# Designing a minibinder for a Hyphomicrobiales SET domain methyltransferase

The binding site on this SET domain-containing protein-lysine N-methyltransferase from Hyphomicrobiales poses a problem of mixed chemistry. It is built mostly from loops, where hydrophobic side chains lie among charged residues and exposed backbone groups. A binder has to cover the nonpolar surface without stranding polar groups away from water.

Target sequence: MKEIVMVPKSRVKKCGSILSDDVGCARRINVRNVTVRDTGGKKGRGVFAARRFLPGEIVVIGLVQRLEKVRTEYTIQMDWNVHAIFEEPAIFSNHSCDPNLAIIPNRFGAYSFIAIREISPNVEVTWDYATSETECVGVSTCLCSAAQCRGTVGGFPKLPRDHPLLTSAFYAPYLQRNPRHLPREIGMLARIVGS

Starting minibinder, 93 residues: GLSDEEIVKIYVKAFDKHMEKLKKEGKIKSFKDLDKNDLVDFLVFIGKQQGSEIVNKVLKAIIKEYKVSSSDLLNILKILYDNPEYKEVLAND

A model of the two together, with the target as the first chain:
């Protein structure tokens, strides 16, 4: 237990949040944090930092626009049979095998995207789709250009057992559970002993 | 009152004193040996008093000062974001 003699009171939180305005606050944060731009290539649009982010900062707050029964190229998987279309900007966030964001669950029933390293202004923010998706459709060839690129976007079964995001549990909660319906490929990953 | 920078320096100095105490007691040799739950408990305490913006600034300063590895950073962040009290801090931001 750490003893702290005196802690001066800081400023009131900036977003003036009340419970009935939480979604509005999240949208205002997203607008301050990032911009959506054309990437000038086959990836289409992307999400770019509008300011500097420190490790641990929330960069994008995912909000569910609607649920889909089947995967599309714009859905993000929330559970074995649950796919969601997130609101902009999250819907336009691109995949990287060497991402600067990771997902965490948020109180809106979606994912927020936190910085896992320092991010400079105007840098594209990306996350690894394999941390939520059991498979990926629509785009098979990965365009992230990372040195450790897996070559295909792929899904959760494509991540090595010792991948830092897996060992640090920065992947979708439904993949961390031991569900009775786990597909064989994903079931093998979920059976990693000691995790 | 005090600026964010001055508040952050106060917390970093308190953390530095704690690290020096543990070293003198032979409990750690460096940041690598520190129980990361101890750091996260400190960050959660800060978050409850000051909000998550101050937590992020304190964490940045600690990462820089102690040359925290990418692996240790991911572990710290996991423990922090899994903490129920910190989830409440984020909800009030």
């Amino acid at each position: 237990m750490k003893e702290i003699v005196m802690v001066p009171k800081s400023r009131v939180k900036k977003c003036g949040s009340i419970l009935s305005d939480d979604v509005g606050c999240a949208r205002r944060i997203n607008v301050r944090n990032v911009t959506v731009r054309d990437t000038g290539g086959k990836k289409g649009r992307g999400v770019f930092a509008a300011r500097r982010f420190l490790p641990g900062e929330i960069v994008v707050i995912g909000l569910v626009q609607r649920l889909e029964k089947v995967r599309t190229e714009y859905t993000i998987q929330m559970d074995w049979n649950v796919h969601a279309i997130f609101e902009e900007p999250a819907i336009f966030s691109n995949h990287s095998c060497d991402p600067n964001l990771a997902i965490i669950p948020n109180r809106f029933g979606a994912y927020s995207f936190i910085a896992i390293r320092e991010i400079s202004p105007n840098v594209e923010v990306t996350w690894d789709y394999a941390t939520s998706e059991t498979e990926c459709v629509g785009v098979s060839t990965c365009l992230c250009s990372a040195a450790q690129c897996r070559g295909t976007v792929g899904g959760f079964p494509k991540l090595p057992r010792d991948h830092p995001l897996l060992t640090s549990a920065f992947y979708a909660p439904y993949l961390q559970r031991n569900p009775r319906h786990l597909p064989r490929e994903i079931g093998m990953l979920a059976r990693i002993v000691g995790s | 009152g005090l600026s964010d920078e001055e508040i952050v320096k106060i917390y970093v100095k308190a953390f530095d004193k704690h690290m020096e105490k543990l070293k003198k007691e032979g409990k750690i040799k460096s940041f690598k040996d520190l129980d990361k739950n101890d750091l996260v408990d400190f960050l959660v305490f800060i978050g409850k008093q000051q909000g998550s913006e101050i937590v992020n600034k304190v964490l940045k300063a600690i990462i820089k000062e102690y040359k925290v590895s990418s692996s240790d950073l991911l572990n710290i962040l996991k423990i922090l974001y899994d903490n129920p009290e910190y989830k409440e801090v984020l909800a009030n931001d």

The structures and the effect of each sequence change are computed predictions, not measurements. Each design is made from the working design, the best so far, and compared with it. Target residues are always marked as such, and all others belong to the binder.

## 1. L77M, Y81F and A91V

With L77M, Y81F and A91V, the design scores about level with the start. In helix 4, M77 keeps the contact with target F170 and trades target G56 for target I114 and I116. F81 still lies against target I104 and I114 but, lacking a hydroxyl, loses the hydrogen bond to the target G56 backbone. In helix 5, V91 touches target I18, whereas A91 makes a backbone hydrogen bond to target R107. New packing may offset the lost bonds. The start remains the working design.

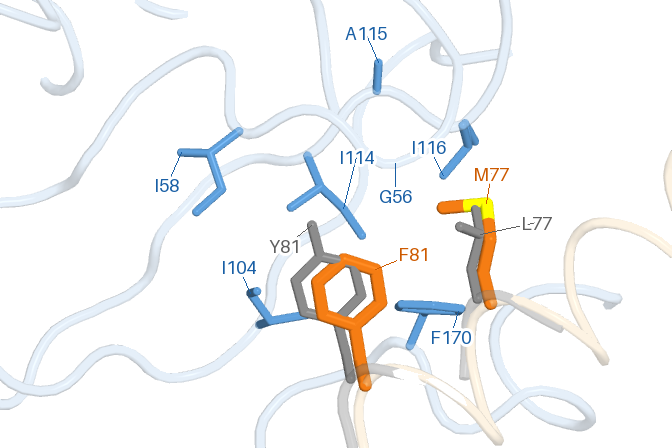
L77M and Y81F, with old side chains in gray, new ones in orange, and target residues including G56, I114 and F170 in blue. Dashes in these pictures mark polar contacts in a single prediction; the text goes by what most predictions agree on, which may be fewer bonds.

## 2. H18D, N56S and D93Q

Together, H18D, N56S and D93Q are predicted to destabilize the complex. Beforehand, N56 in helix 3 rests against target E57, H18 in helix 1 grazes target K2, and the terminal D93 brushes target C15 and S17. The variant cannot be placed reliably on the target, so the cause is unresolved. None of the three is kept.

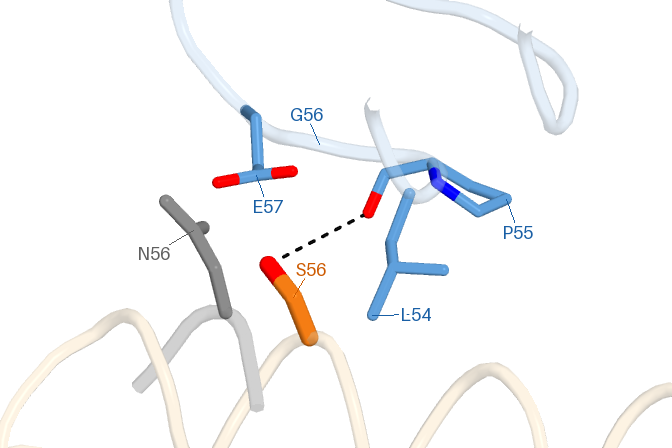
N56S beside target L54, P55, G56 and E57.

## 3. L74K

With L74K, predicted binding is weaker. L74 in helix 4 sits among target I116, P164 and F170, a hydrophobic cluster. The lysine variant has no dependable bound structure, but burying a charge among these side chains would probably be costly. L74 stays.

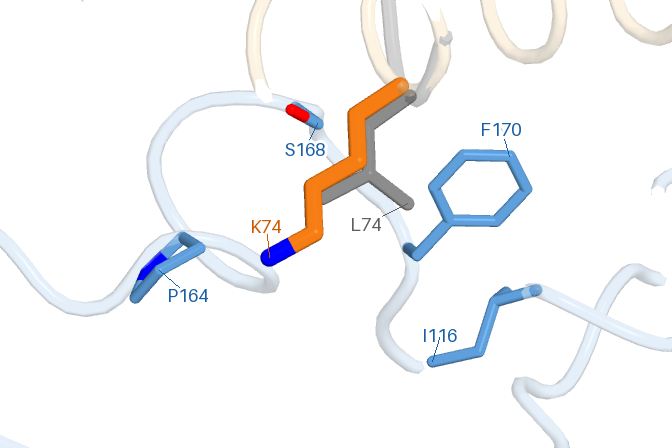
L74K laid onto the earlier design's pose, near target I116, P164, S168 and F170.

## 4. K78L

The K78L design scores below the working design. K78, a turn further along helix 4, lies against target S168, A169 and F170. Where the leucine would sit is uncertain. Lysine may suit a partly exposed position, since its long stem can pack while its charged tip stays in water. K78 is retained.

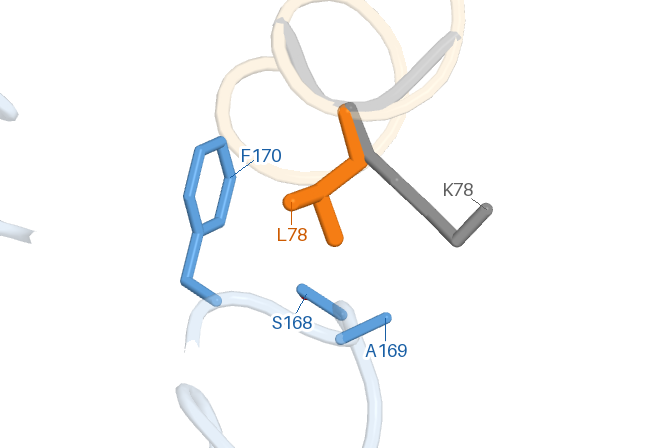
K78L superimposed on the earlier design's pose, with target S168, A169 and F170.

## 5. L77I

L77I leaves predicted binding essentially unchanged. Isoleucine keeps the leucine's contacts with target G56 and F170 and adds target P55, while Y81 gains a contact with target I58. The position seems to accept either isomer, and the extra contacts bring no clear benefit. The working design keeps L77.

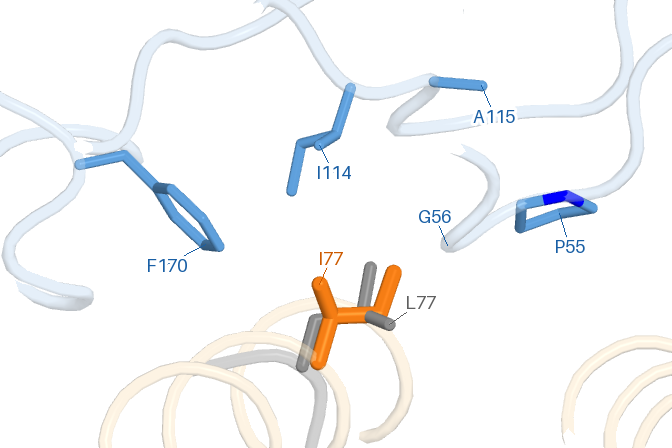
L77I among target P55, G56, I114 and F170.

## 6. Y11F

Y11F is predicted to destabilize the complex. Y11 in helix 1 packs against target V7, and the variant's binding geometry is unclear. Only a hydroxyl is removed, and that group shows no hydrogen bond to the target, so the contacts do not explain the loss. Y11 stays.

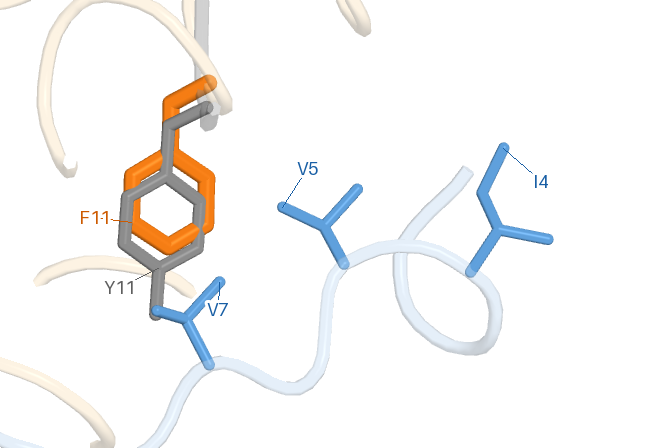
Y11F next to target I4, V5 and V7.

## 7. H18E, D38E and F45E

With H18E, D38E and F45E, predicted binding is stronger. E18 lies against target M1, where the histidine only grazes target K2. In helix 2, D38 has no lasting target contact, but the longer E38 touches target M1 and hydrogen-bonds to its backbone. Meanwhile, position 45 gives up its packing against target I4, and A91 loses its hydrogen bond to target R107.

A better hold on the target's N-terminus may outweigh those losses, although no replacement is tested alone. All three enter the working design.

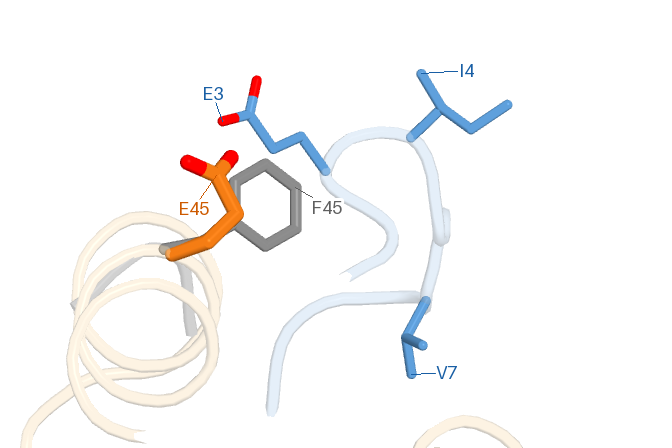
F45E near target E3, I4 and V7.

## 8. K78E

The K78E design scores far below the working design, in which K78 contacts target A169 and F170. No trustworthy bound arrangement emerges for the variant. Glutamate both shortens the nonpolar stem and reverses the charge. Since leucine also loses ground here, reach and positive charge may both matter, though K78 shows no salt bridge to the target. The replacement is dropped.

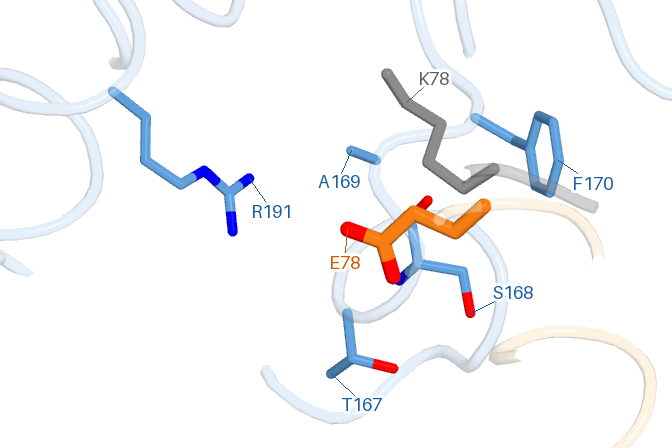
K78E with target S168, A169, F170 and R191.

## 9. K60Y

K60Y is predicted to stabilize the complex greatly. K60 in helix 3 touches target L54 and forms a salt bridge with target E118, but it also sits near the positive charge of target R52. Y60 hydrogen-bonds to both target R52 and E118 and packs against target L54, P55 and E118. The neutral ring probably relieves repulsion and covers more nonpolar surface, while its hydroxyl can partner either charge. Y60 is carried forward.

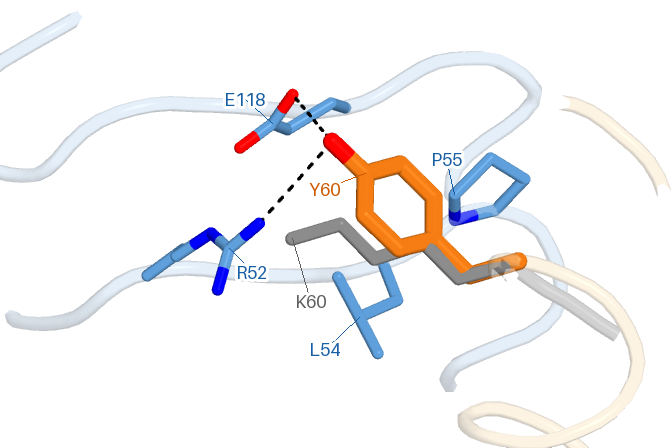
K60Y beside target R52, L54, P55 and E118.

## 10. Y60D

Y60D makes predicted binding weaker. Aspartate still touches target L54, but it loses both hydrogen bonds and the contact with target P55, and it puts a negative charge near target E118. K64 gains a salbridge-forming partner in target E118, apparently too little to compensate. Y60 stays.

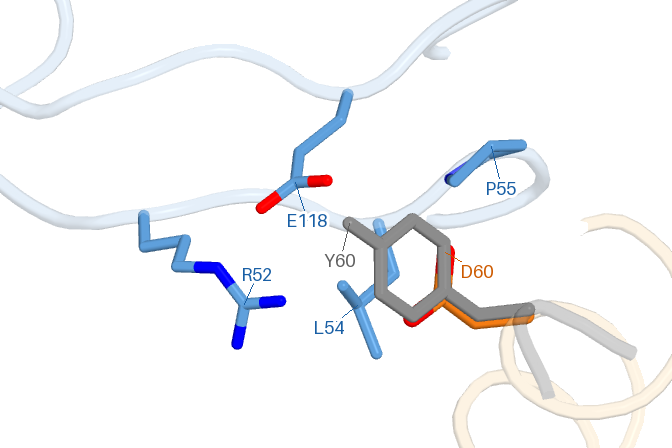
Y60D beside target R52, L54, P55 and E118.

## 11. N56A, Y60D and L90T

Combining N56A, Y60D and L90T leaves predicted binding about the same. D60 again lacks the tyrosine's hydrogen bonds and sits near target E118. K64 pairs with that target glutamate but also approaches the like charge of target R52. A56 keeps its contact with target E57 and adds target L54, and T90 in helix 5 reaches target I58, where L90 has no steady contact.

Because Y60D alone is unfavorable, one or both of the other replacements appear to make up for it, perhaps through this added packing. The working design is unchanged.

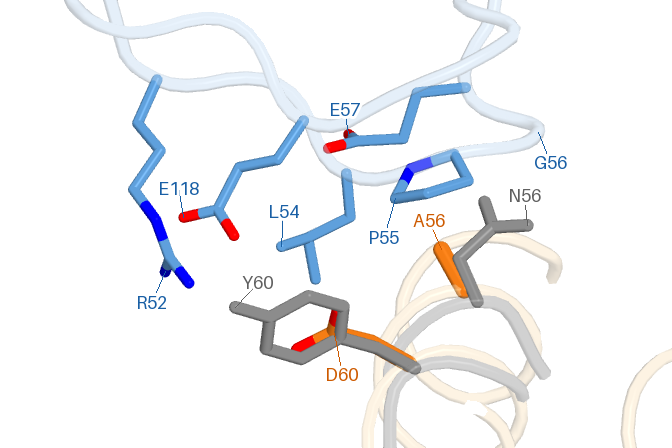
Y60D and N56A with target R52, L54, E57 and E118.

## 12. Y81H

The Y81H design scores above the working design. Histidine keeps the hydrogen bond to the target G56 backbone and the packing against target I104 and I114. It sheds the tyrosine's packing against target G56 and I58, and Y60 loses its hydrogen bond to target R52. These losses do not explain the gain, though a smaller ring may make the same backbone bond with less crowding. H81 joins the working design.

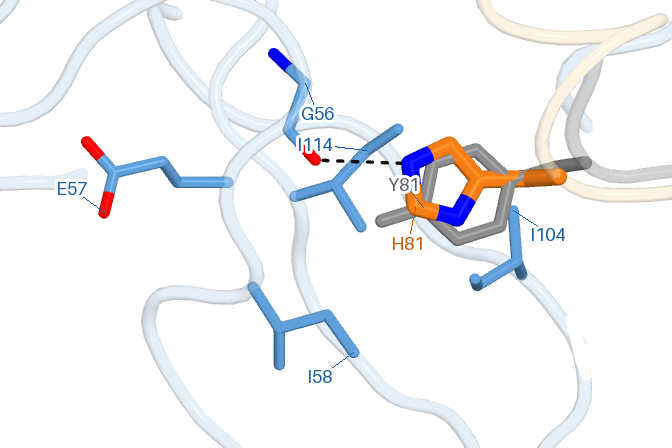
Y81H among target G56, I58, I104 and I114.

## 13. N56P, L77I and H81Y

With N56P, L77I and H81Y, the design scores on a par with the working design. P56 touches target G56 as well as target E57, I77 loses target I116, and Y81 regains target I58 while keeping its hydrogen bond. Elsewhere, E38 gains a hydrogen bond to the backbone of target M1, and Q49 to that of target V5 and V7. These additions may balance the return to tyrosine, but the effects cannot be separated. Nothing is carried forward.

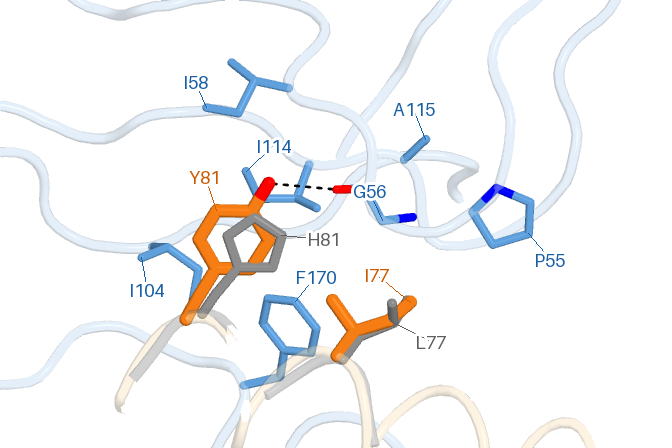
L77I and H81Y near target P55, G56, I58, I114 and F170.

## 14. K78L

Made on the current working design, K78L is again predicted to destabilize the complex. Leucine touches target A169 and F170 just as lysine does, while Q50 in helix 2 loses a hydrogen bond to the target S10 backbone. The local contacts do not account for the difference, which suggests that lysine supplies more than packing. K78 stays.

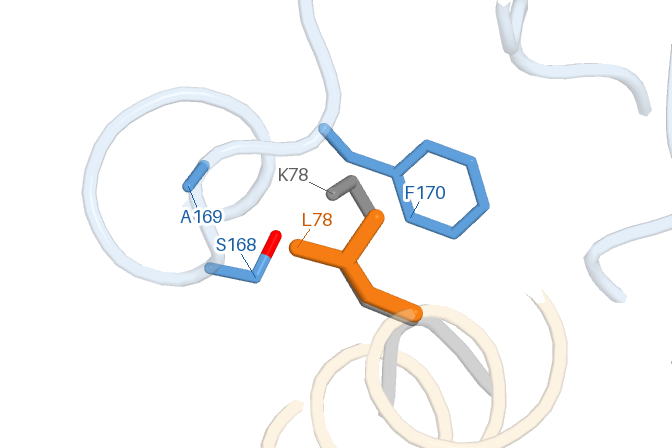
K78L against target S168, A169 and F170.

## 15. I7R, E18L and L77G

With I7R, E18L and L77G, predicted binding is much weaker. In the working design, I7 in helix 1 contacts target V7 and S10, E18 only brushes target M1, and L77 nestles among target P55, G56, I116 and F170. The variant cannot be positioned with confidence. Glycine would leave a cavity and may loosen helix 4, and arginine would add bulk and charge beside target V7, but no single replacement can be blamed. All three are discarded.

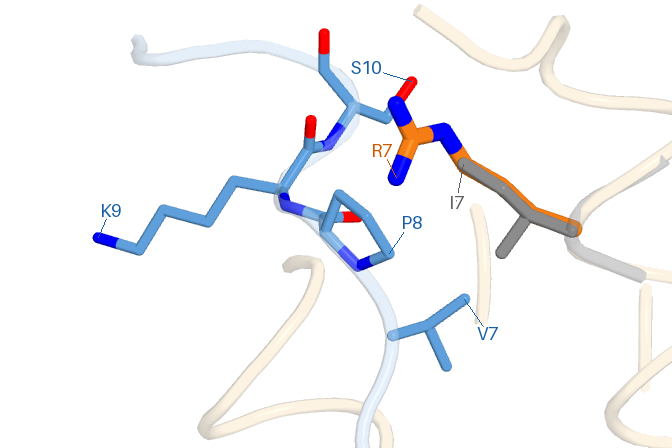
I7R laid onto the earlier design's pose, near target V7, P8, K9 and S10.

## The final design

Design 12 is the best overall. It carries H18E, D38E, F45E, K60Y and Y81H, and its predicted binding is much stronger than that of the start, with a confidently modelled interface.

Final sequence: GLSDEEIVKIYVKAFDKEMEKLKKEGKIKSFKDLDKNELVDFLVEIGKQQGSEIVNKVLYAIIKEYKVSSSDLLNILKILHDNPEYKEVLAND

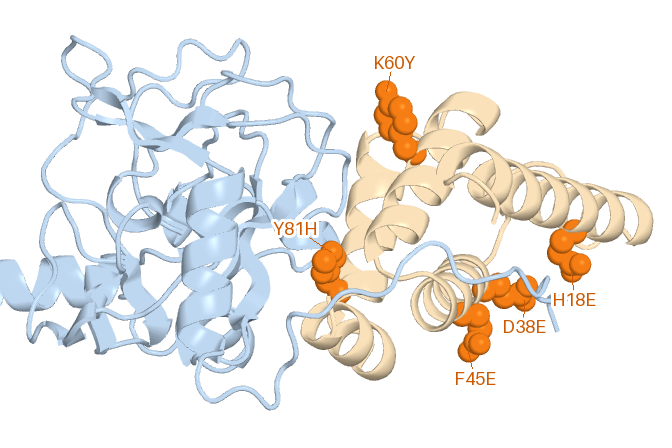
The whole final complex, with the target in pale blue, the binder in pale orange and side chains that differ from the start as orange spheres.

## What this target wants from a binder

The predictions favor a hydrophobic center on helix 4, with L74 and L77 covering target I116 and F170, and I63 and L73 resting nearby on target P55. Position 77 tolerates isoleucine, and methionine in one combination. Position 78 favors lysine over leucine and especially over glutamate. At position 81, histidine does best of the rings tried, packing against target I104 and I114 while bonding to the target G56 backbone.

Position 60 faces the opposite charges of target R52 and E118, and neutral tyrosine is favored there over lysine or aspartate as a single replacement. Along the target's N-terminal segment, I7 and Y11 cover target V7, and Q50 bonds to the backbone of target V7, P8 and S10. Glutamates at 18, 38 and 45 are favored as a group, although their contacts with target M1 do not hold steadily in the final model.

The predictions argue against lysine at 74, phenylalanine at 11 and the combination of I7R, E18L and L77G. Extra contacts or greater hydrophobicity alone do not reliably strengthen predicted binding.